A minibinder on the strand edge of a Corynebacterium helix-turn-helix domain protein

The surface covered by this binder consisted of the exposed edge of a beta strand and, beside it, a patch of charged and nonpolar side chains where further strands met the start of a helix. It belonged to a helix-turn-helix domain protein from Corynebacterium.

Target sequence: MDLEQRIDALERRLAALEAQQPSLENGIISFQGDVLLEGRAYQYAWTRPADHLTGDAFFESLERVSALAHPIRHAILARLLEGPASVNDLVDSGISSSGTAYHHLSALQSAGWVRKIHGTFEIPPARVIPLLTIIAASEDNT

Starting sequence of the 69-residue binder: SNEEKFRRFLELAILTANELLENAGDDKEASATMTVDENGDVEIVVTIVGEYDSRELRVRFFRDGSSSQ

Backbone model:
Amino acid sequence: MDLEQRIDALERRLAALEAQQPSLENGIISFQGDVLLEGRAYQYAWTRPADHLTGDAFFESLERVSALAHPIRHAILARLLEGPASVNDLVDSGISSSGTAYHHLSALQSAGWVRKIHGTFEIPPARVIPLLTIIAASEDNT
Amino acid sequence: SNEEKFRRFLELAILTANELLENAGDDKEASATMTVDENGDVEIVVTIVGEYDSRELRVRFFRDGSSSQ
């Protein structure tokens, strides 16, 4: 490889590294929570550059956010904040029929809001505070 | 039972910690610890830190007393 080719290769590598550098020019977004739910304590602190959220992450979040937009899914998640539940538990609580519960649980699981373990469903611990933060940000207030 | 709830939650928390560590990215410093206090309560802490970002998850299950209903 001659000198010109080596310079071109180095410039491409440097440009790639510069493009990967995060920026605080547009500030940060942060949230935190500290909650006690049915004998479980959750603390979560999250801080990222605003450019992280306004870039590709903005559009990549669509499926996860849209999965929450259903009254039965809200009822399921509210019940799961109290602890694990089977489909039968959801039916007995009056949330939905069995088939409807499976449908909505599948969608929530695909979006990462719910996980199945040993025949029951739970909200992953890393999702509890983020979920409540989304609910808080959605309040109709000023 | 409360013991069964404890074991299920611990398993979920460990799985969650492992997924966070695996998905943290090579440009991040990531760690997880599990501690047990004098009451037998378990705490799991996952920390992911980069130059301009951070995430810290701390989860604790109270084995006795606080979750009995």

All structures and effects described here came from computational prediction of the interface, and none was measured.

The binder's third strand and the loop after it paired with the target through backbone hydrogen bonds to G39, A41, Q43, A45 and T47. Its first helix lay across target R115, I117, H118, E122, P125 and A126. Each variant carried one or more swaps in the binder and was compared with the incumbent, the best design up to that point, from which it was made.

E56V replaced a third-strand glutamate whose backbone was hydrogen-bonded to target A45. For this variant, predicted affinity held steady, and the incumbent stayed. Valine kept the same bond, although binder R8 lost one to the backbone of target H118. A contact made through the main chain probably had little need of the carboxylate.

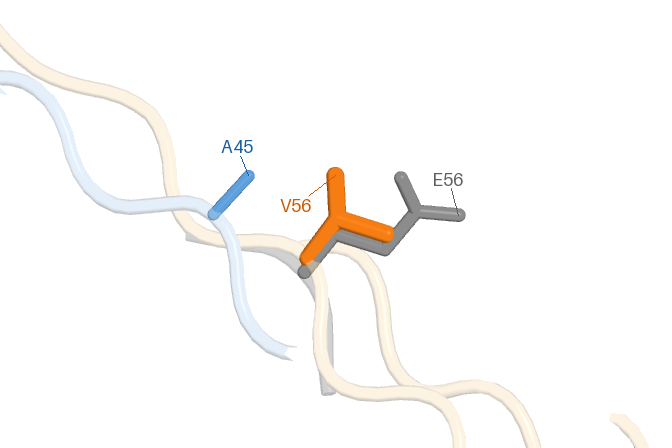
E56V beside target A45, with the old binder laid onto the new pose, the old side chain in gray, the new one in orange and the target in blue. These views use one predicted model apiece and draw its polar contacts as dashes; the discussion ignores those that don't recur across predictions.

L12Q and Y52D were made together. The helix leucine had rested against target R115, I117, E122 and P125, and the loop tyrosine against target P22, L24 and P49. With both swaps, the design was predicted to rank far below the incumbent as a binder. No reliable arrangement of the complex emerged. Losing nonpolar surface at two sites may have been too costly, but the effects could not be separated.

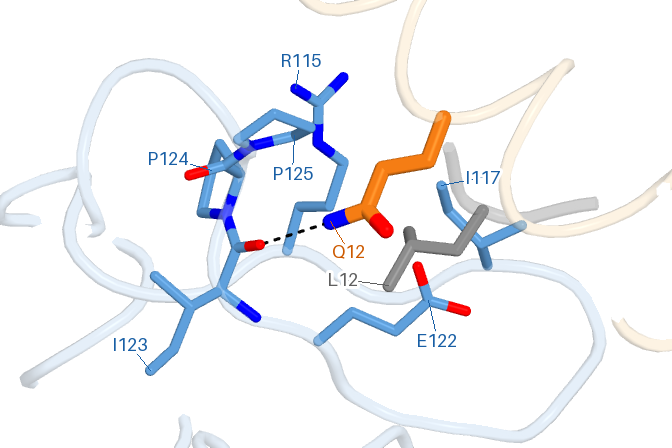
L12Q among target R115, I117, E122 and P125.

V59G removed a third-strand side chain that lay against target Y42 and P125. Modelled binding after the swap was much weaker, and the binder could not be placed with confidence. Glycine offers no side chain for packing and favors strands poorly, so both the contact and the strand beneath it may have suffered.

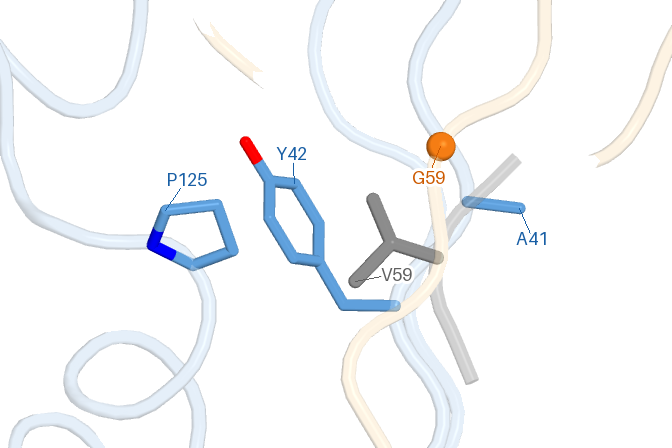
V59G laid onto the earlier pose, near target A41, Y42 and P125.

F62W enlarged a loop residue that touched target L36, G39 and A41 and shared a backbone hydrogen bond with G39. Predicted affinity declined sharply. The model gave no dependable complex, leaving only the inference that the broader indole ring fitted poorly at this end of the strand pairing.

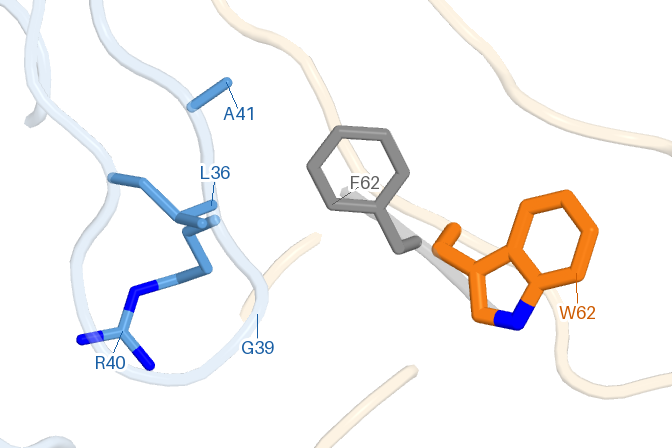
F62W laid onto the earlier pose, near target L36, G39, R40 and A41.

D53K and S54N altered neighbors at the entrance to the third strand. The aspartate had formed a salt bridge with target R48, and the serine a backbone bond with target T47. The pair ranked far below the incumbent in predicted binding, and its position on the target was uncertain. Lysine would have faced a like charge, and asparagine is a weak strand former, so either could have contributed.

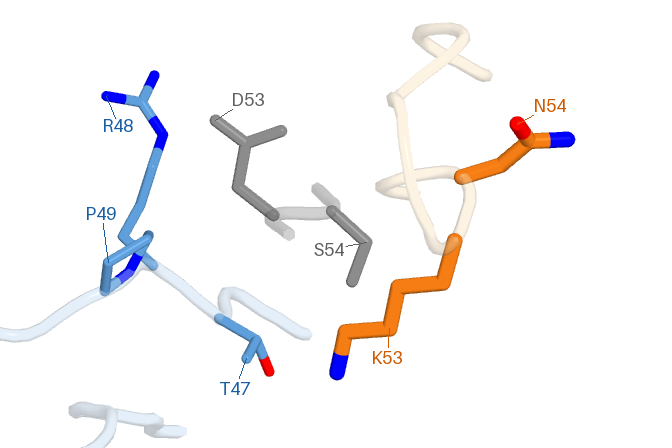
D53K and S54N laid onto the earlier pose, beside target T47, R48 and P49.

L12Y put an aromatic ring in place of the helix leucine that contacted target R115, I117, E122 and P125. Binding was computed to be weaker. No trustworthy contacts could be assigned, but tyrosine was plausibly too large for the space between the helix and the target.

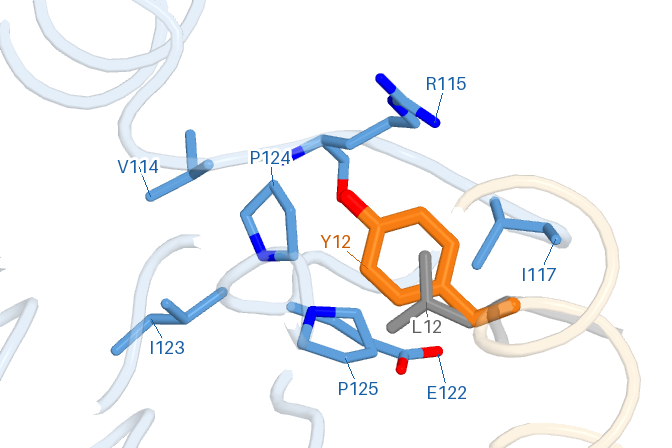
L12Y among target R115, I117, E122, P124 and P125.

R55L exchanged a third-strand arginine that leaned on target W46 while holding its positive charge near target R48. For this variant, predicted affinity improved, and it became the incumbent. Leucine contacted both Y44 and W46 of the target. Relief of charge repulsion and a nonpolar partner for these rings probably outweighed the loss of two contacts, from binder R8 to the target H118 backbone and from binder L20 to target A126.

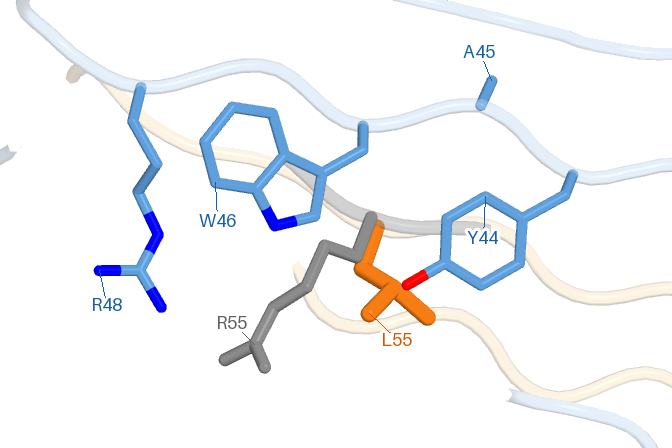
R55L beside target Y44, W46 and R48.

L55W then replaced that leucine, which sat against target Y44 and W46. With tryptophan, the design was expected to rank far below the incumbent as a binder, and it found no well-defined placement. An aromatic patch need not welcome another ring, and the rigid indole may have crowded the paired strands.

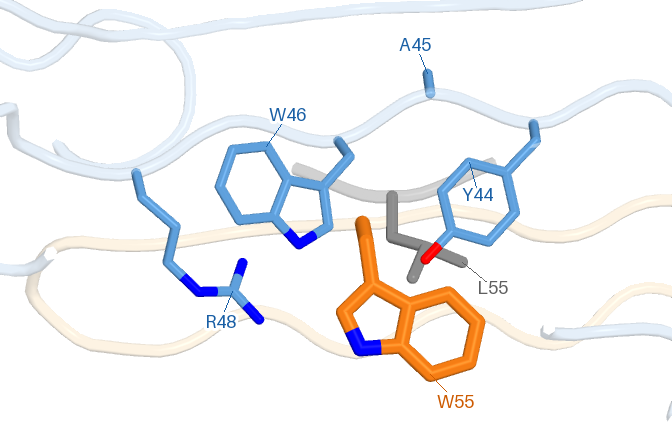
L55W beside target Y44, W46 and R48.

D27N and E56T changed a loop aspartate that grazed target L17 and the glutamate paired with target A45. Predicted binding after these swaps was weaker. Binder N27 made no persistent contact, T56 bonded to the backbone of target Q43 instead, and L12 lost its packing against target R115, P124 and P125. The new backbone partner suggested that the strand had slipped along the target, though neither swap could be singled out as the cause.

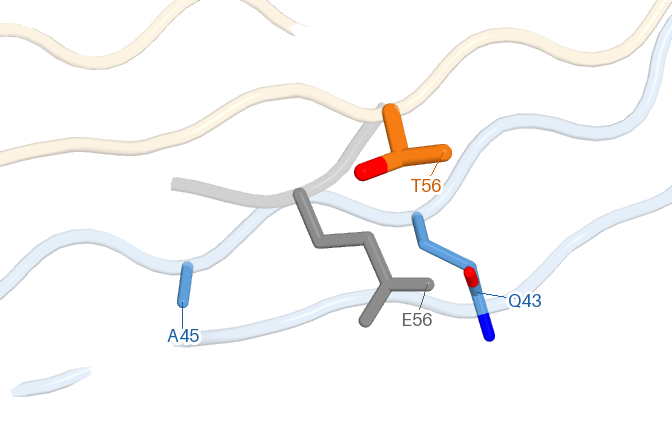
E56T with target Q43 and A45.

R8K shortened a helix arginine that, in the incumbent, only brushed target H118, T120 and E122. Computed affinity was essentially unchanged, and the swap was not kept. Lysine lay against target H118 and hydrogen-bonded to its backbone, while binder L12 lost contact with target I117 and P124. The gains and losses appeared to cancel.

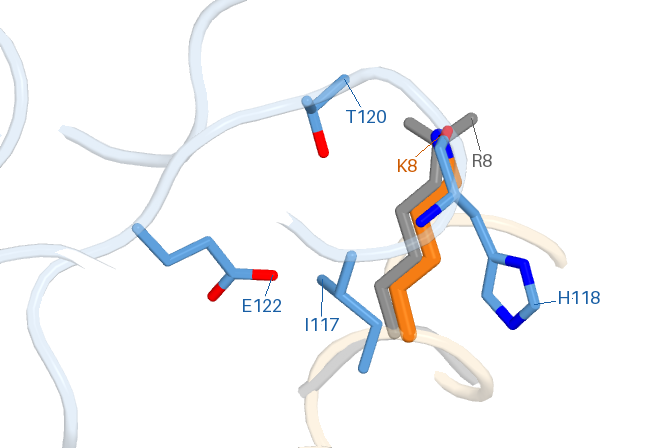
R8K near target I117, H118, T120 and E122.

E56Q removed the charge from the glutamate whose backbone paired with target A45. The variant ranked alongside the incumbent in predicted binding and did not displace it. Glutamine preserved the bond, as valine had, which again suggested that the charge at this position mattered little.

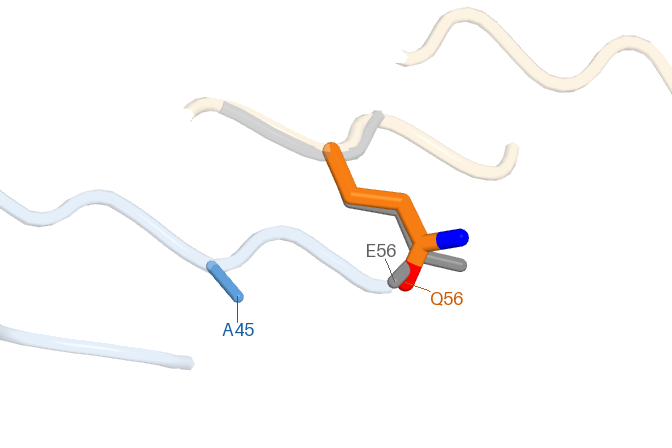
E56Q beside target A45.

F61L trimmed a phenylalanine at the end of the third strand, where it lay against target R40. Modelled binding was much stronger, and this variant, which also carried R55L, became the incumbent. Leucine itself only skimmed target G39 and R40, but binder K5 gained a salt bridge with target E38, and binder F9 reached target P84. The benefit was probably indirect, with the smaller side chain letting the helix settle against the target.

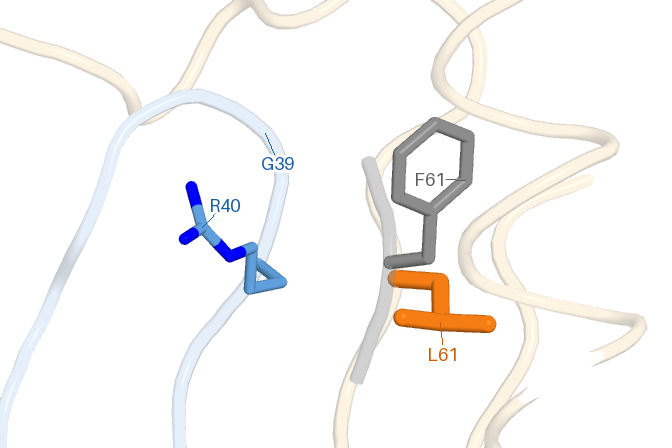
F61L next to target G39 and R40.

A13Y and V59L enlarged a helix alanine in light contact with target P125 and the strand valine resting on target Y42. For this variant, predicted affinity fell steeply. Both new side chains touched target Y42 and P125, the tyrosine also hydrogen-bonded to Y42, and binder R60 gained packing against target A41. However, binder K5 lost its salt bridge, and L12 parted from target R115 and P124. Two larger residues sharing one patch may have pushed the helix out of position.

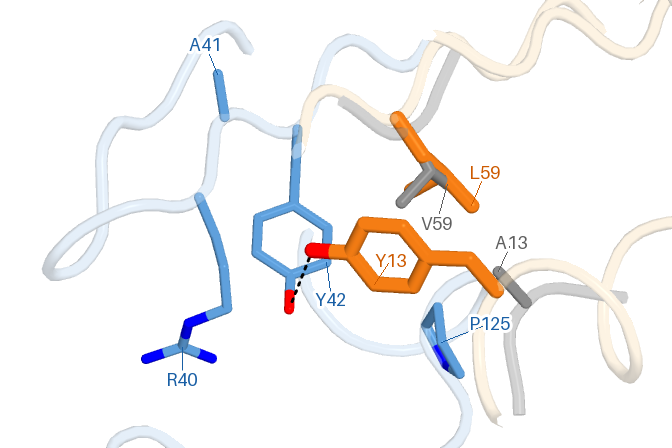
A13Y and V59L near target R40, Y42 and P125.

V59Y, made alone, placed a ring where valine met target Y42. The design was predicted to rank below the incumbent as a binder. It adopted a different pose, with the tyrosine against target R40, which suggested that the original site could not accommodate the ring.

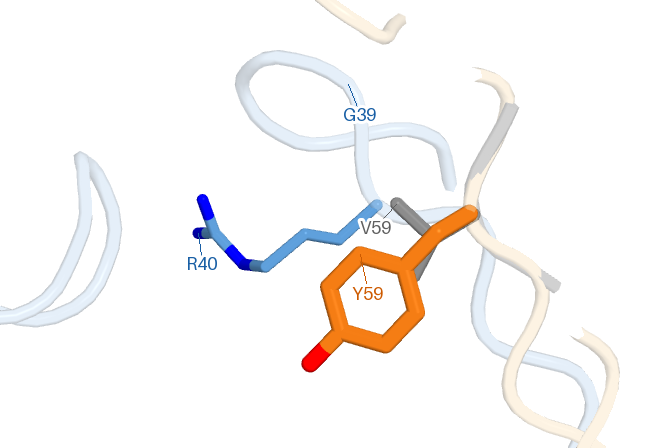
V59Y near target G39 and R40, with the old binder laid onto the new pose.

A13K lengthened the helix alanine that just reached target P125. Binding was predicted to be much weaker, with no settled geometry for the complex. Lysine would have brought bulk and charge toward a largely nonpolar spot. Taken with the variant containing A13Y, this suggested that position 13 had little spare room.

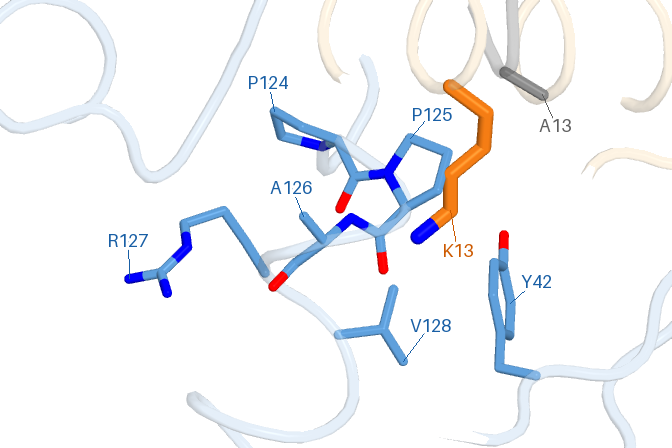
A13K laid onto the earlier pose, near target Y42, P124, P125 and A126.

D53L replaced the loop aspartate that lay against target R48 and formed a salt bridge with it. Computed affinity dropped markedly. Leucine still touched the arginine but could not pair with its charge, and binder L12 lost contact with target R115. As the variant containing D53K had hinted, the negative charge seemed to be what this site required.

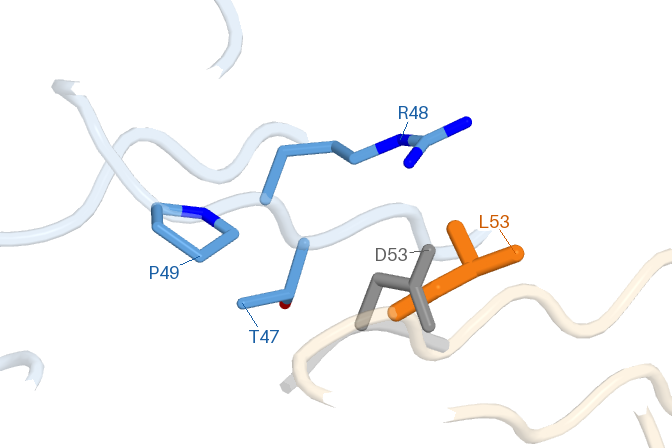
D53L beside target T47, R48 and P49.

L15E and V59I changed a helix leucine at the fringe of target R115 and I117, along with the valine on target Y42. The pair ranked level with the incumbent in predicted binding and was not carried forward. Binder E15 formed a salt bridge with target R115, I59 touched target Y42 and P125, and R8 gained a salt bridge with target E122. These added contacts did not explain the flat result, although exposed ion pairs often repay little more than the cost of shedding water.

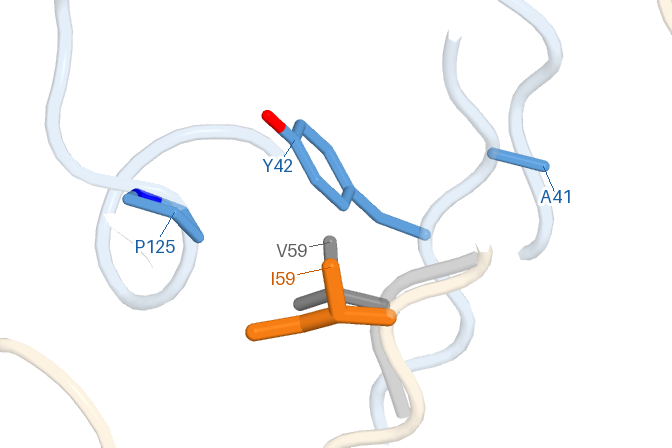
V59I near target A41, Y42 and P125.

L12S and V59M combined a smaller helix residue with a longer strand residue. The leucine had contacted target R115, I117, E122, P124 and P125, and the valine target Y42. Predicted binding after the swaps was stronger, and both entered the incumbent. Serine hydrogen-bonded to target R115 and E122, while methionine spanned target Y42 and P125. Binder R8 gained contact with target P84 and a salt bridge with E122, and binder L15 settled on target I117, though L57 left target P125. A small hydroxyl plausibly suited the charged pair while flexible methionine filled the nonpolar patch, but neither swap was tested alone.

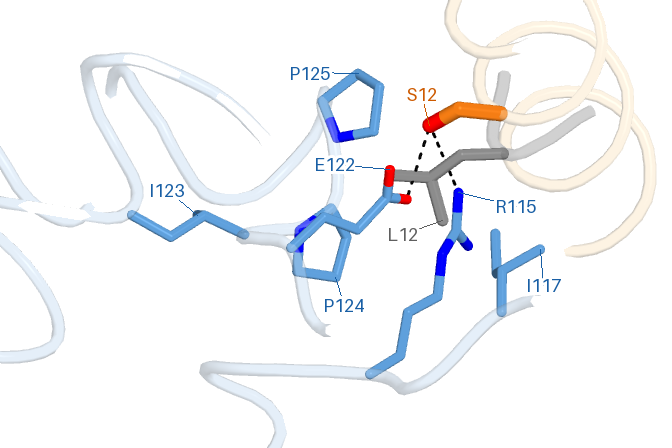
L12S among target R115, I117, E122 and P125.

E51D and Y52S shortened two loop residues, a glutamate with no lasting target contact and a tyrosine lying on target P49. For this variant, modelled affinity declined. Aspartate likewise had no steady partner, and serine still touched P49. Farther away, binder K5 lost its salt bridge with target E38, and binder F9 exchanged target G39 and P84 for Y42. The altered loop may have shifted the binder's seating, but the local contacts did not show how.

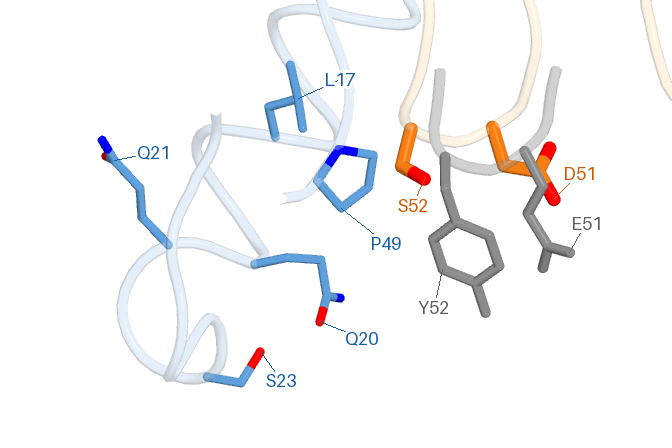
E51D and Y52S with target L17, Q20, Q21, S23 and P49.

The best design overall carried L12S, R55L, V59M and F61L. It ranked far above the start in predicted binding, and its interface was modelled with confidence.

Its sequence: SNEEKFRRFLESAILTANELLENAGDDKEASATMTVDENGDVEIVVTIVGEYDSLELRMRLFRDGSSSQ

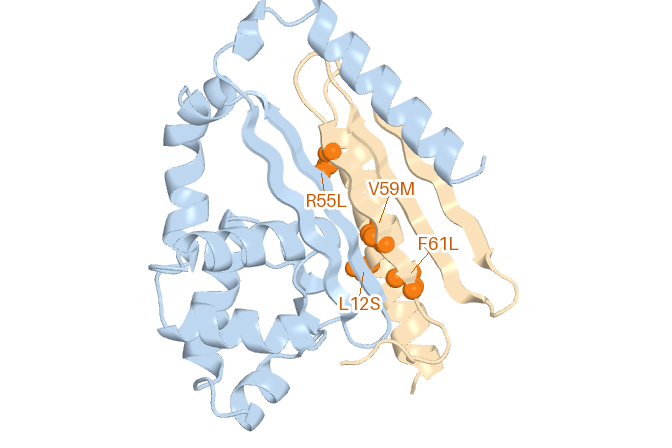
The whole final complex, with the target in pale blue, the binder in pale orange and the side chains that differ from the start as orange spheres.

The predictions favored a binder whose residues 54, 56, 58, 60 and 62 paired in register with the target backbone from T47 to G39. Position 56 accepted valine or glutamine with that pairing intact. The side chains facing the target were more demanding: an aspartate at 53 for target R48, a medium-sized nonpolar residue at 55 for target Y44 and W46, and a nonpolar, nonaromatic one at 59 for target Y42 and P125. Leucine was preferred to phenylalanine at 61, and phenylalanine to tryptophan at 62.

Along the helix, the predictions favored alanine at 13 and either leucine at 12 or, better, serine there together with methionine at 59. In the best design, binder K5, R8 and E19 met opposite charges on target E38, E122 and R115. The changes to avoid were large rings at 12, 55 and 59, glycine at 59, bulk at 13, positive charge near target R48 and loss of the acid at 53. Keeping binder Y52 also appeared prudent, although it was only ever swapped alongside another residue. Across this surface, well-matched size and charge counted for more in the predictions than added bulk.